# Mutations in an antibody Fv against RfaH

The starting design was an antibody Fv set against a partly helical, arginine-rich face of the transcriptional activator RfaH from Paracoccaceae. All structures and outcomes here were computed, and no affinity was measured.

Target sequence, possibly a single domain: MRDIAKNQPLPKDWYILLCKPNQNQIAERHLARMPVEIFMPYHMVSVRVGGQFRLQRRPLFAGYFFVGGKACDMPWRRIRTTPGISQVLGSVTHGPSKVPREVVEGLVHRCDADGMLVSYQDLSVGDRIKIKSGPFAEFVSRVEKIGEDARIHALLDFMGAQRRVAVDAGHVTKLD

Starting design, numbered sequentially along each chain: VH: QVQLQQSGTELKKPGASVKISCKATGYTFTDYEMEWIKQRPGHGLEWIGEIDLEDFKTNYNENFKGKATFTANTSSNTVYMQLSSLTSEDSAVYYCARATMSDTIDYWGQGTLVTVSA VL: DIVMTQSQKFMSTSVGDRVSVTCKASQNVMHQVAWYQEKPGQSPKTLIYSATKRLSGVPDRFTGSASGTDFTLTITNVQSEDLAEYFCQQDYSSHLTFGGGTKLEIK

A model of the two together, with the target as the first chain:
């Protein structure tokens, strides 16, 4: 098992890109060529198509990307000219506007690896869950408590003892 | 080895056009942008514009719109800049320069001298 | 357009000295500044990017620094081959702009 003390850290600084209508996929493809961290949370929406309900994967914040990285290392000129991007939120005087780190990190932790928002509202005490990331990745445990901050408190068996751990809802998968 | 080899010196008359080539070797041509830069004595360095070599998107300095046109041939790994309606103010050394996807210029061509005289 | 100002057009120094070339941006450029060296008869060569980072192969006697909109290229232990013109440049805006240059003469 890997050393549980080590995780890939998220960038400290995050910024907002405005995306042209319906050009999220084009923008994402071009931004992936750059040395930046991108994040666009998605959610599932039930829509009626041809008389049937279908689940569609839609951006949570239509028209927005989060981009992360150290400001002096960001290719701001190239980002501004990226197909599908209309602007970088900010001002001439202060440059690109930072997003509160807590907001972006909270969203990242509530999403699965594909950026899909996983509501902790679908979890109940006693549910079986699989932890997706962090030092207890792949462990199966049960929900003991759901905290006000959307953290999931779970009991797992580790090295022959039950342990209480707190994980973000986006880092667990409900079994069943 | 990364190399940018530009075409040779051009002597032109006012009103003519010139096409400068920049042949790239030693790297994956379509992974980078190419910048074009003008150097005239007493006027320093002036950015003309750039071309993305994957999708051929161009971005021109407003002062060179209508003057400069970029094209590329990916089968020969060559970028071209055409200057139209030449005047004496177009007499300069012109450089191509490679830019990374992080906006760093890391390699320069050797320069092409263009002289415009009657 | 963002104006990059190199207020000293000419500087003179001696081998072994320390010299600083300065450059001021007309607005916040988020430290997106590069420095170029142009020796007589040669094409420009990139020294510094992102205000402080040396390109591979550049001697460590070349150092970039930044404070707000003020940028500095410092050359320590100046060598005779450092005779050149030095240009700053911003790549923060969609329109790249260069400083007017500083010619370094070595006595």

Heavy-chain acidic residues formed salt bridges with target Arg33, Arg77 and Arg78. The light chain lay along target Cys72 to Arg80 and reached Pro96. Each trial mutated the parent sequence, meaning the best design up to that point.

## Trial 1: heavy-chain p.Asp103Ser, light-chain p.Gln32Asn

Heavy-chain Asp103 had touched target Pro75, salt-bridged Arg77 and hydrogen-bonded the Arg78 backbone. Light-chain Gln32 had bonded the target's Met74 backbone and rested against Trp76. The pair was predicted to be beneficial and became the parent sequence. Ser103 hydrogen-bonded Arg77, Asn32 preserved both contacts, and light-chain Asp91 gained a backbone bond to Arg77. Shorter side chains may have allowed a closer fit.

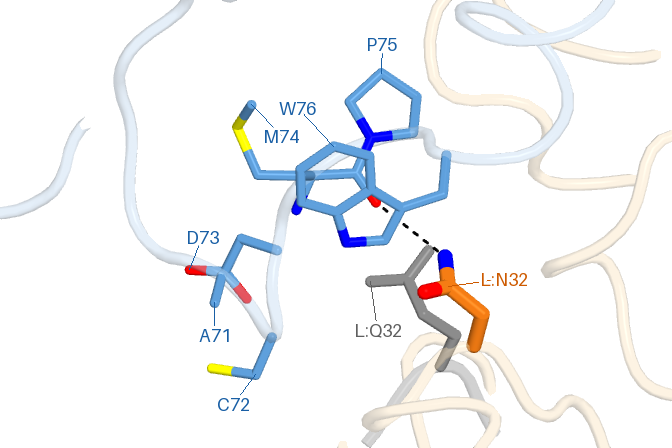
Light-chain p.Gln32Asn by target Met74 and Trp76, with the old side chain gray, the new one orange and target residues blue. Each close-up shows one of several predicted models, with close polar atoms joined by dashes; the text follows the consensus of the predictions, so the two can differ.

## Trial 2: heavy-chain p.Glu33Asp, light-chain p.Tyr92Gly

Heavy-chain Glu33 had salt-bridged target Arg78. Light-chain Tyr92 had nestled against target Trp76, Arg80 and Pro96, hydrogen-bonding Arg77 and Arg80. These mutations were predicted to be strongly deleterious. Asp33 kept the salt bridge, but Gly92 retained only a backbone bond to Arg80, making the missing ring the likelier cause.

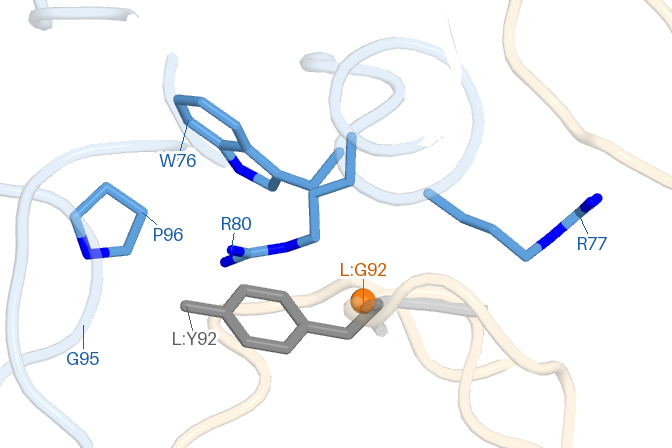
Light-chain p.Tyr92Gly near target Trp76, Arg80 and Pro96.

## Trial 3: heavy-chain p.Glu35Phe, light-chain p.Tyr92Asn

Heavy-chain Glu35 had paired with target Arg77, while light-chain Tyr92 covered Trp76, Arg80 and Pro96. The prediction was deleterious. Phe35 only grazed Arg77, and Asn92 held the backbone bonds without the packing. Either loss could have been responsible.

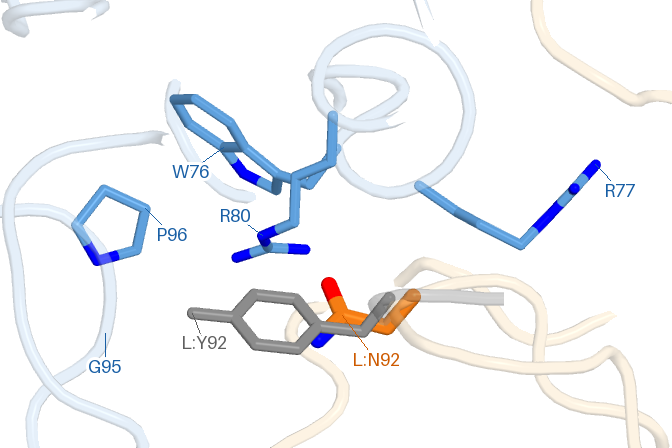
Light-chain p.Tyr92Asn beside target Trp76, Arg77 and Arg80.

## Trial 4: light-chain p.Asn32Gln and p.Leu96Phe

Light-chain Asn32 had contacted target Met74 and Trp76, and light-chain Leu96 had leaned on Arg77. Enlarging both was predicted to be deleterious. Gln32 kept the Met74 bond but traded Trp76 for Cys72. Phe96 still met Arg77, yet heavy-chain Glu35 lost its salt bridge there, perhaps through crowding.

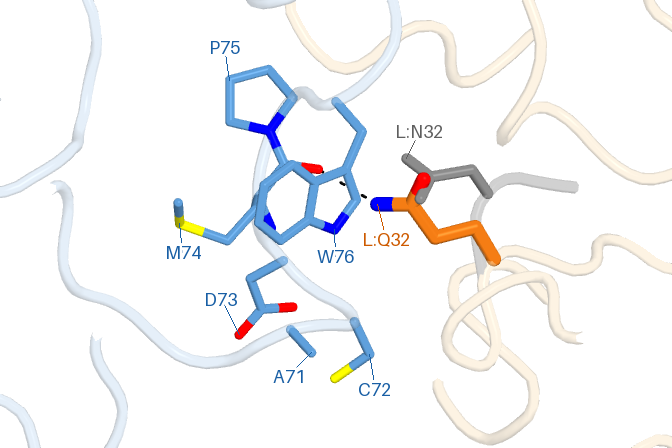
Light-chain p.Asn32Gln along target Cys72 to Trp76.

## Trial 5: light-chain p.Met30Tyr and p.Tyr92Glu

Light-chain Met30 had touched target Ala71, and it shared Trp76 and Pro96 with light-chain Tyr92. A strongly deleterious effect was predicted. Tyr30 reached only Trp76, while Glu92 gained a salt bridge to Arg80 but lost the ring's packing. Charge pairing apparently could not replace the nonpolar contact.

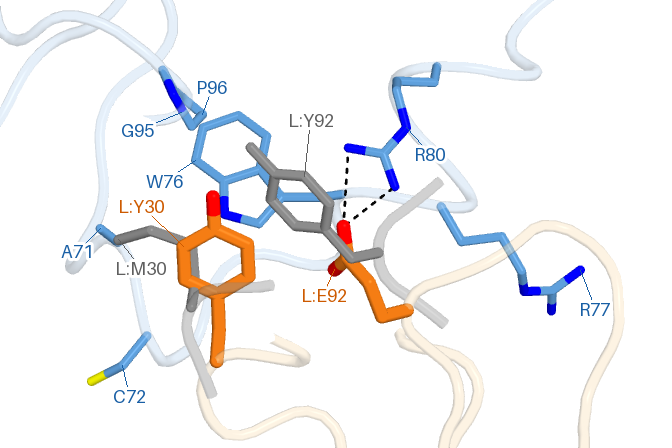
Light-chain p.Met30Tyr and p.Tyr92Glu around target Trp76, Arg80 and Pro96.

## Trial 6: light-chain p.Ser50Asn and p.Ser94Tyr

Light-chain Ser50 had lacked a stable contact, and light-chain Ser94 had merely brushed target Arg77, Arg80 and Thr81. This combination was predicted to be beneficial and was carried forward. Asn50 skimmed Cys72 and Asp73, while Tyr94 lay against Arg80. The added aromatic surface probably helped, though neither mutation was tested alone.

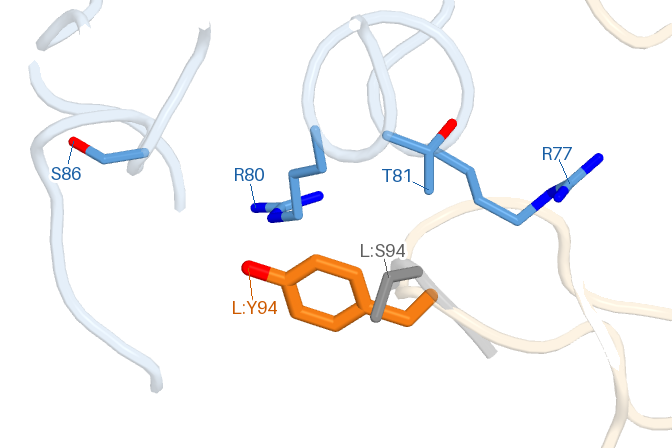
Light-chain p.Ser94Tyr near target Arg80 and Thr81.

## Trial 7: heavy-chain p.Thr100Ser, light-chain p.His95Tyr

Heavy-chain Thr100 had made no lasting contact, and light-chain His95 had scarcely reached target Arg77. Together the mutations were predicted to be deleterious. Both new residues stayed marginal, and nearby gains and losses offered no clear explanation.

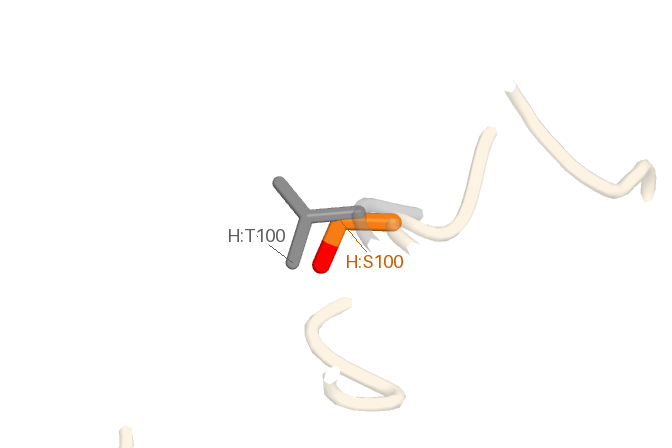
Heavy-chain p.Thr100Ser, with no target residue close enough to draw.

## Trial 8: heavy-chain p.Asn59Leu, light-chain p.Asn32Phe

Heavy-chain Asn59 had sat at the fringe of target Arg77 and Thr81, while light-chain Asn32 bonded the Met74 backbone. The variant was predicted to be strongly deleterious, and no reliable complex emerged. A phenylalanine side chain cannot supply that hydrogen bond and may have been too bulky.

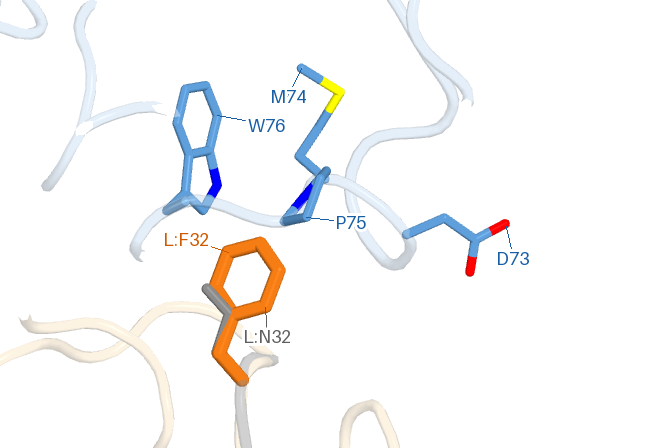
Light-chain p.Asn32Phe laid onto the parent's pose, by target Met74 and Trp76.

## Trial 9: heavy-chain p.Glu33Phe and p.Met101Val

Heavy-chain Glu33 had salt-bridged target Arg78. Heavy-chain Met101 had touched target Arg33 and bonded Arg78 through its own backbone. The changes were predicted to be beneficial, giving a new parent sequence. Val101 kept both contacts, Phe33 lay against Arg78, and heavy-chain Glu35 and Glu50 gained salt bridges to Arg78. That arginine plausibly profited from an aromatic face while neighboring acids balanced its charge.

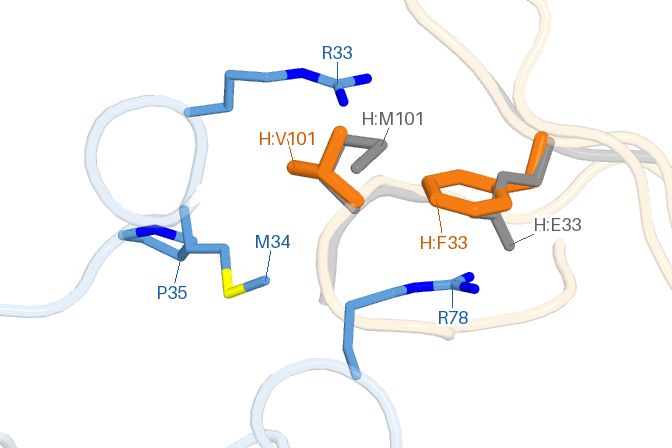
Heavy-chain p.Glu33Phe and p.Met101Val near target Arg33 and Arg78.

## Trial 10: light-chain p.Asp91Tyr and p.Ser93Pro

Light-chain Asp91 had by now formed a salt bridge with target Arg77, while light-chain Ser93 lightly touched Arg77 and Arg80. Replacing them was predicted to be strongly deleterious, leaving the placement of the Fv uncertain. Losing the acid probably mattered, and proline may have distorted the loop.

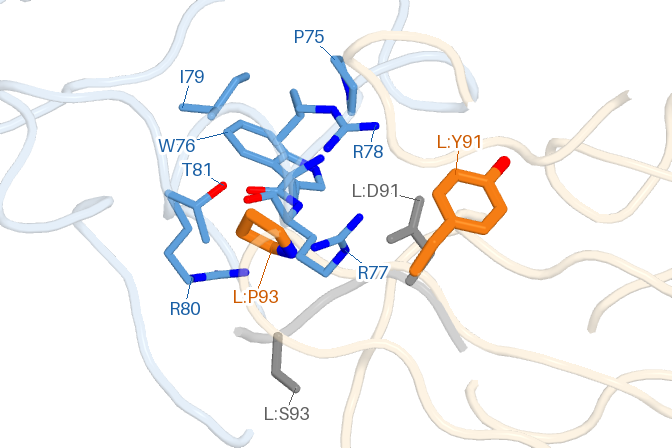
Light-chain p.Asp91Tyr and p.Ser93Pro laid onto the parent's pose, near target Arg77 and Arg80.

## Trial 11: heavy-chain p.Asp52Val, light-chain p.Leu96Asn

Heavy-chain Asp52 had paired with target Arg33, and light-chain Leu96 had flanked Arg77. This trial was predicted to be deleterious. Val52 found no consistent partner and Asn96 hardly met Arg77, so the cost may have come from either arginine losing support.

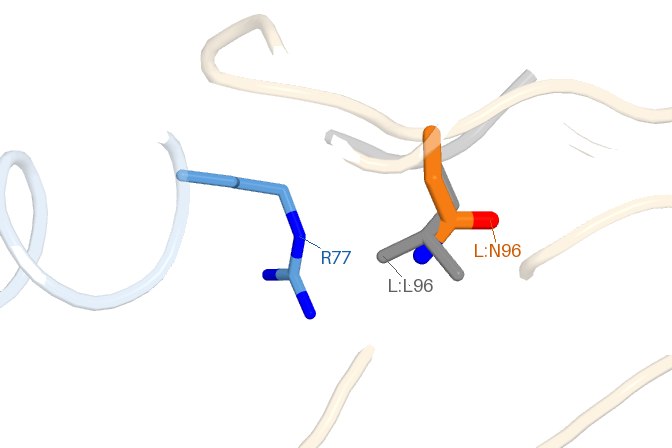
Light-chain p.Leu96Asn beside target Arg77.

## Trial 12: light-chain p.Asn32Arg and p.Asp91Ser

Light-chain Asn32 had engaged target Met74 and Trp76, and light-chain Asp91 had countered the charge of Arg77. The prediction was strongly deleterious, with no trustworthy binding geometry. Adding a long cation while removing an acid likely suited this positive surface poorly.

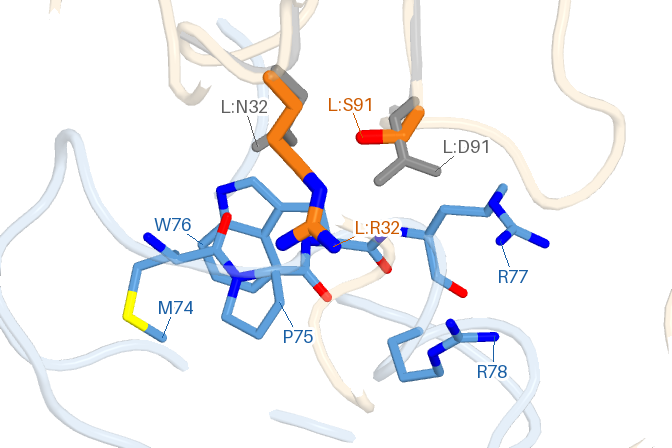
Light-chain p.Asn32Arg and p.Asp91Ser laid onto the parent's pose, by target Met74, Trp76 and Arg77.

## Trial 13: heavy-chain p.Val101Lys and p.Ser102Trp

Heavy-chain Val101 had contacted target Arg33 and Arg78, while heavy-chain Ser102 grazed Pro35, Pro75 and Arg78. These mutations were predicted to be deleterious. Trp102 gained packing on Pro35, but Lys101 kept only the backbone bond to Arg78, and heavy-chain Asp52 lost its bridge to Arg33. Added bulk or positive charge may have displaced that arginine.

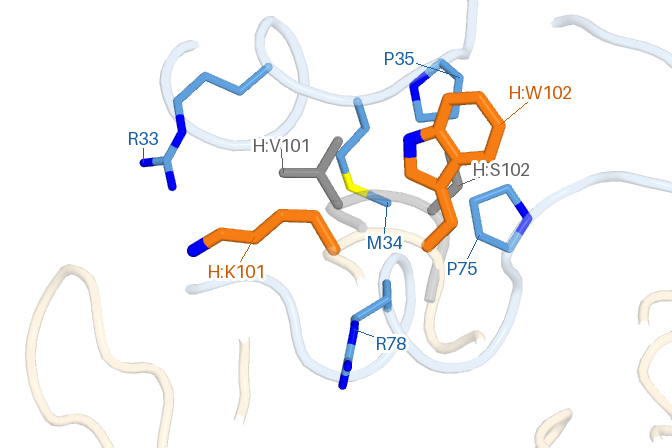
Heavy-chain p.Val101Lys and p.Ser102Trp near target Arg33, Pro35 and Arg78.

## Trial 14: heavy-chain p.Phe33Glu and p.Ser102Asp

Heavy-chain Phe33 had rested on target Arg78, with heavy-chain Ser102 loosely adjoining Pro35, Pro75 and Arg78. Making both acidic was predicted to be strongly deleterious. Glu33 regained its salt bridge, Asp102 remained peripheral, and heavy-chain contacts with target His30, Arg33 and Pro83 were lost. The area may already have held enough acid.

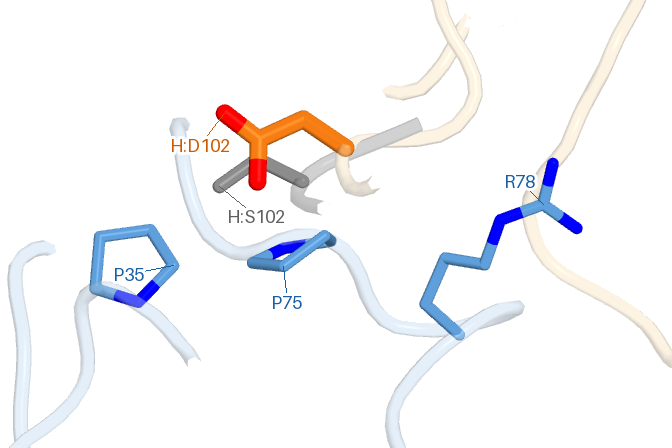
Heavy-chain p.Ser102Asp among target Pro35, Pro75 and Arg78.

## Trial 15: heavy-chain p.Ser102Trp, light-chain p.Asp91Tyr

Heavy-chain Ser102 had made only glancing contacts, whereas light-chain Asp91 had salt-bridged target Arg77. The two aromatics were predicted to be strongly deleterious. Trp102 pressed against Pro35, Asp73 and Pro75, but Tyr91 nearly lost touch with Arg77, and heavy-chain Asp52 and Glu54 released Arg33. The new packing apparently could not offset those losses.

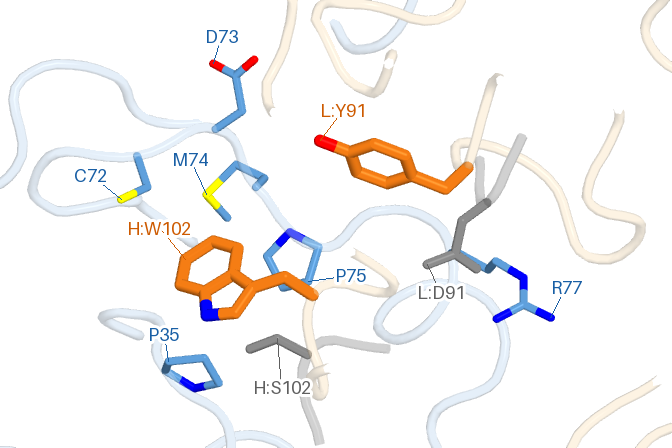
Heavy-chain p.Ser102Trp and light-chain p.Asp91Tyr near target Pro35, Pro75 and Arg77.

## The resulting design

The best design came from trial 9. It carried heavy-chain p.Glu33Phe, p.Met101Val and p.Asp103Ser with light-chain p.Gln32Asn, p.Ser50Asn and p.Ser94Tyr. Together these were predicted to be strongly beneficial relative to the start, and the interface was modelled with confidence.

Final sequence: VH: QVQLQQSGTELKKPGASVKISCKATGYTFTDYFMEWIKQRPGHGLEWIGEIDLEDFKTNYNENFKGKATFTANTSSNTVYMQLSSLTSEDSAVYYCARATVSSTIDYWGQGTLVTVSA VL: DIVMTQSQKFMSTSVGDRVSVTCKASQNVMHNVAWYQEKPGQSPKTLIYNATKRLSGVPDRFTGSASGTDFTLTITNVQSEDLAEYFCQQDYSYHLTFGGGTKLEIK

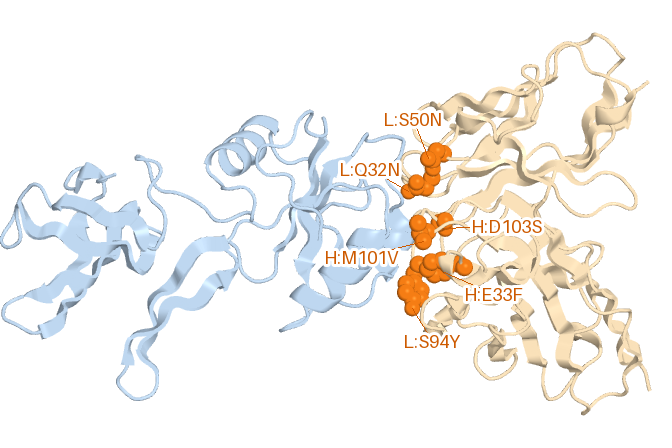
The whole final complex, with the target pale blue, the binder pale orange and side chains that differ from the start as orange spheres.

## What the predictions favored

Because mutations came in pairs, each positional preference remained an inference. The predictions favored giving the target's arginines both acidic partners and nonpolar cover. Arg77 had heavy-chain Glu50 and light-chain Asp91 and Leu96, with heavy-chain Ser103 adding a hydrogen bond. Arg78 had heavy-chain Glu35, Glu50 and Phe33, and Arg33 had heavy-chain Asp52 and Val101.

On the light chain, the models favored an aromatic Tyr92 over target Trp76, Arg80 and Pro96, with Met30 alongside. They also favored a short amide at position 32 for the target's Met74 backbone, and Tyr94 near Arg80 and Thr81.

Every variant that replaced light-chain Asp91 or Tyr92, lengthened light-chain Asn32 or enlarged heavy-chain Ser102 fared worse. The predictions also argued against adding cations near the target's arginines, and against trading an aromatic contact for another salt bridge.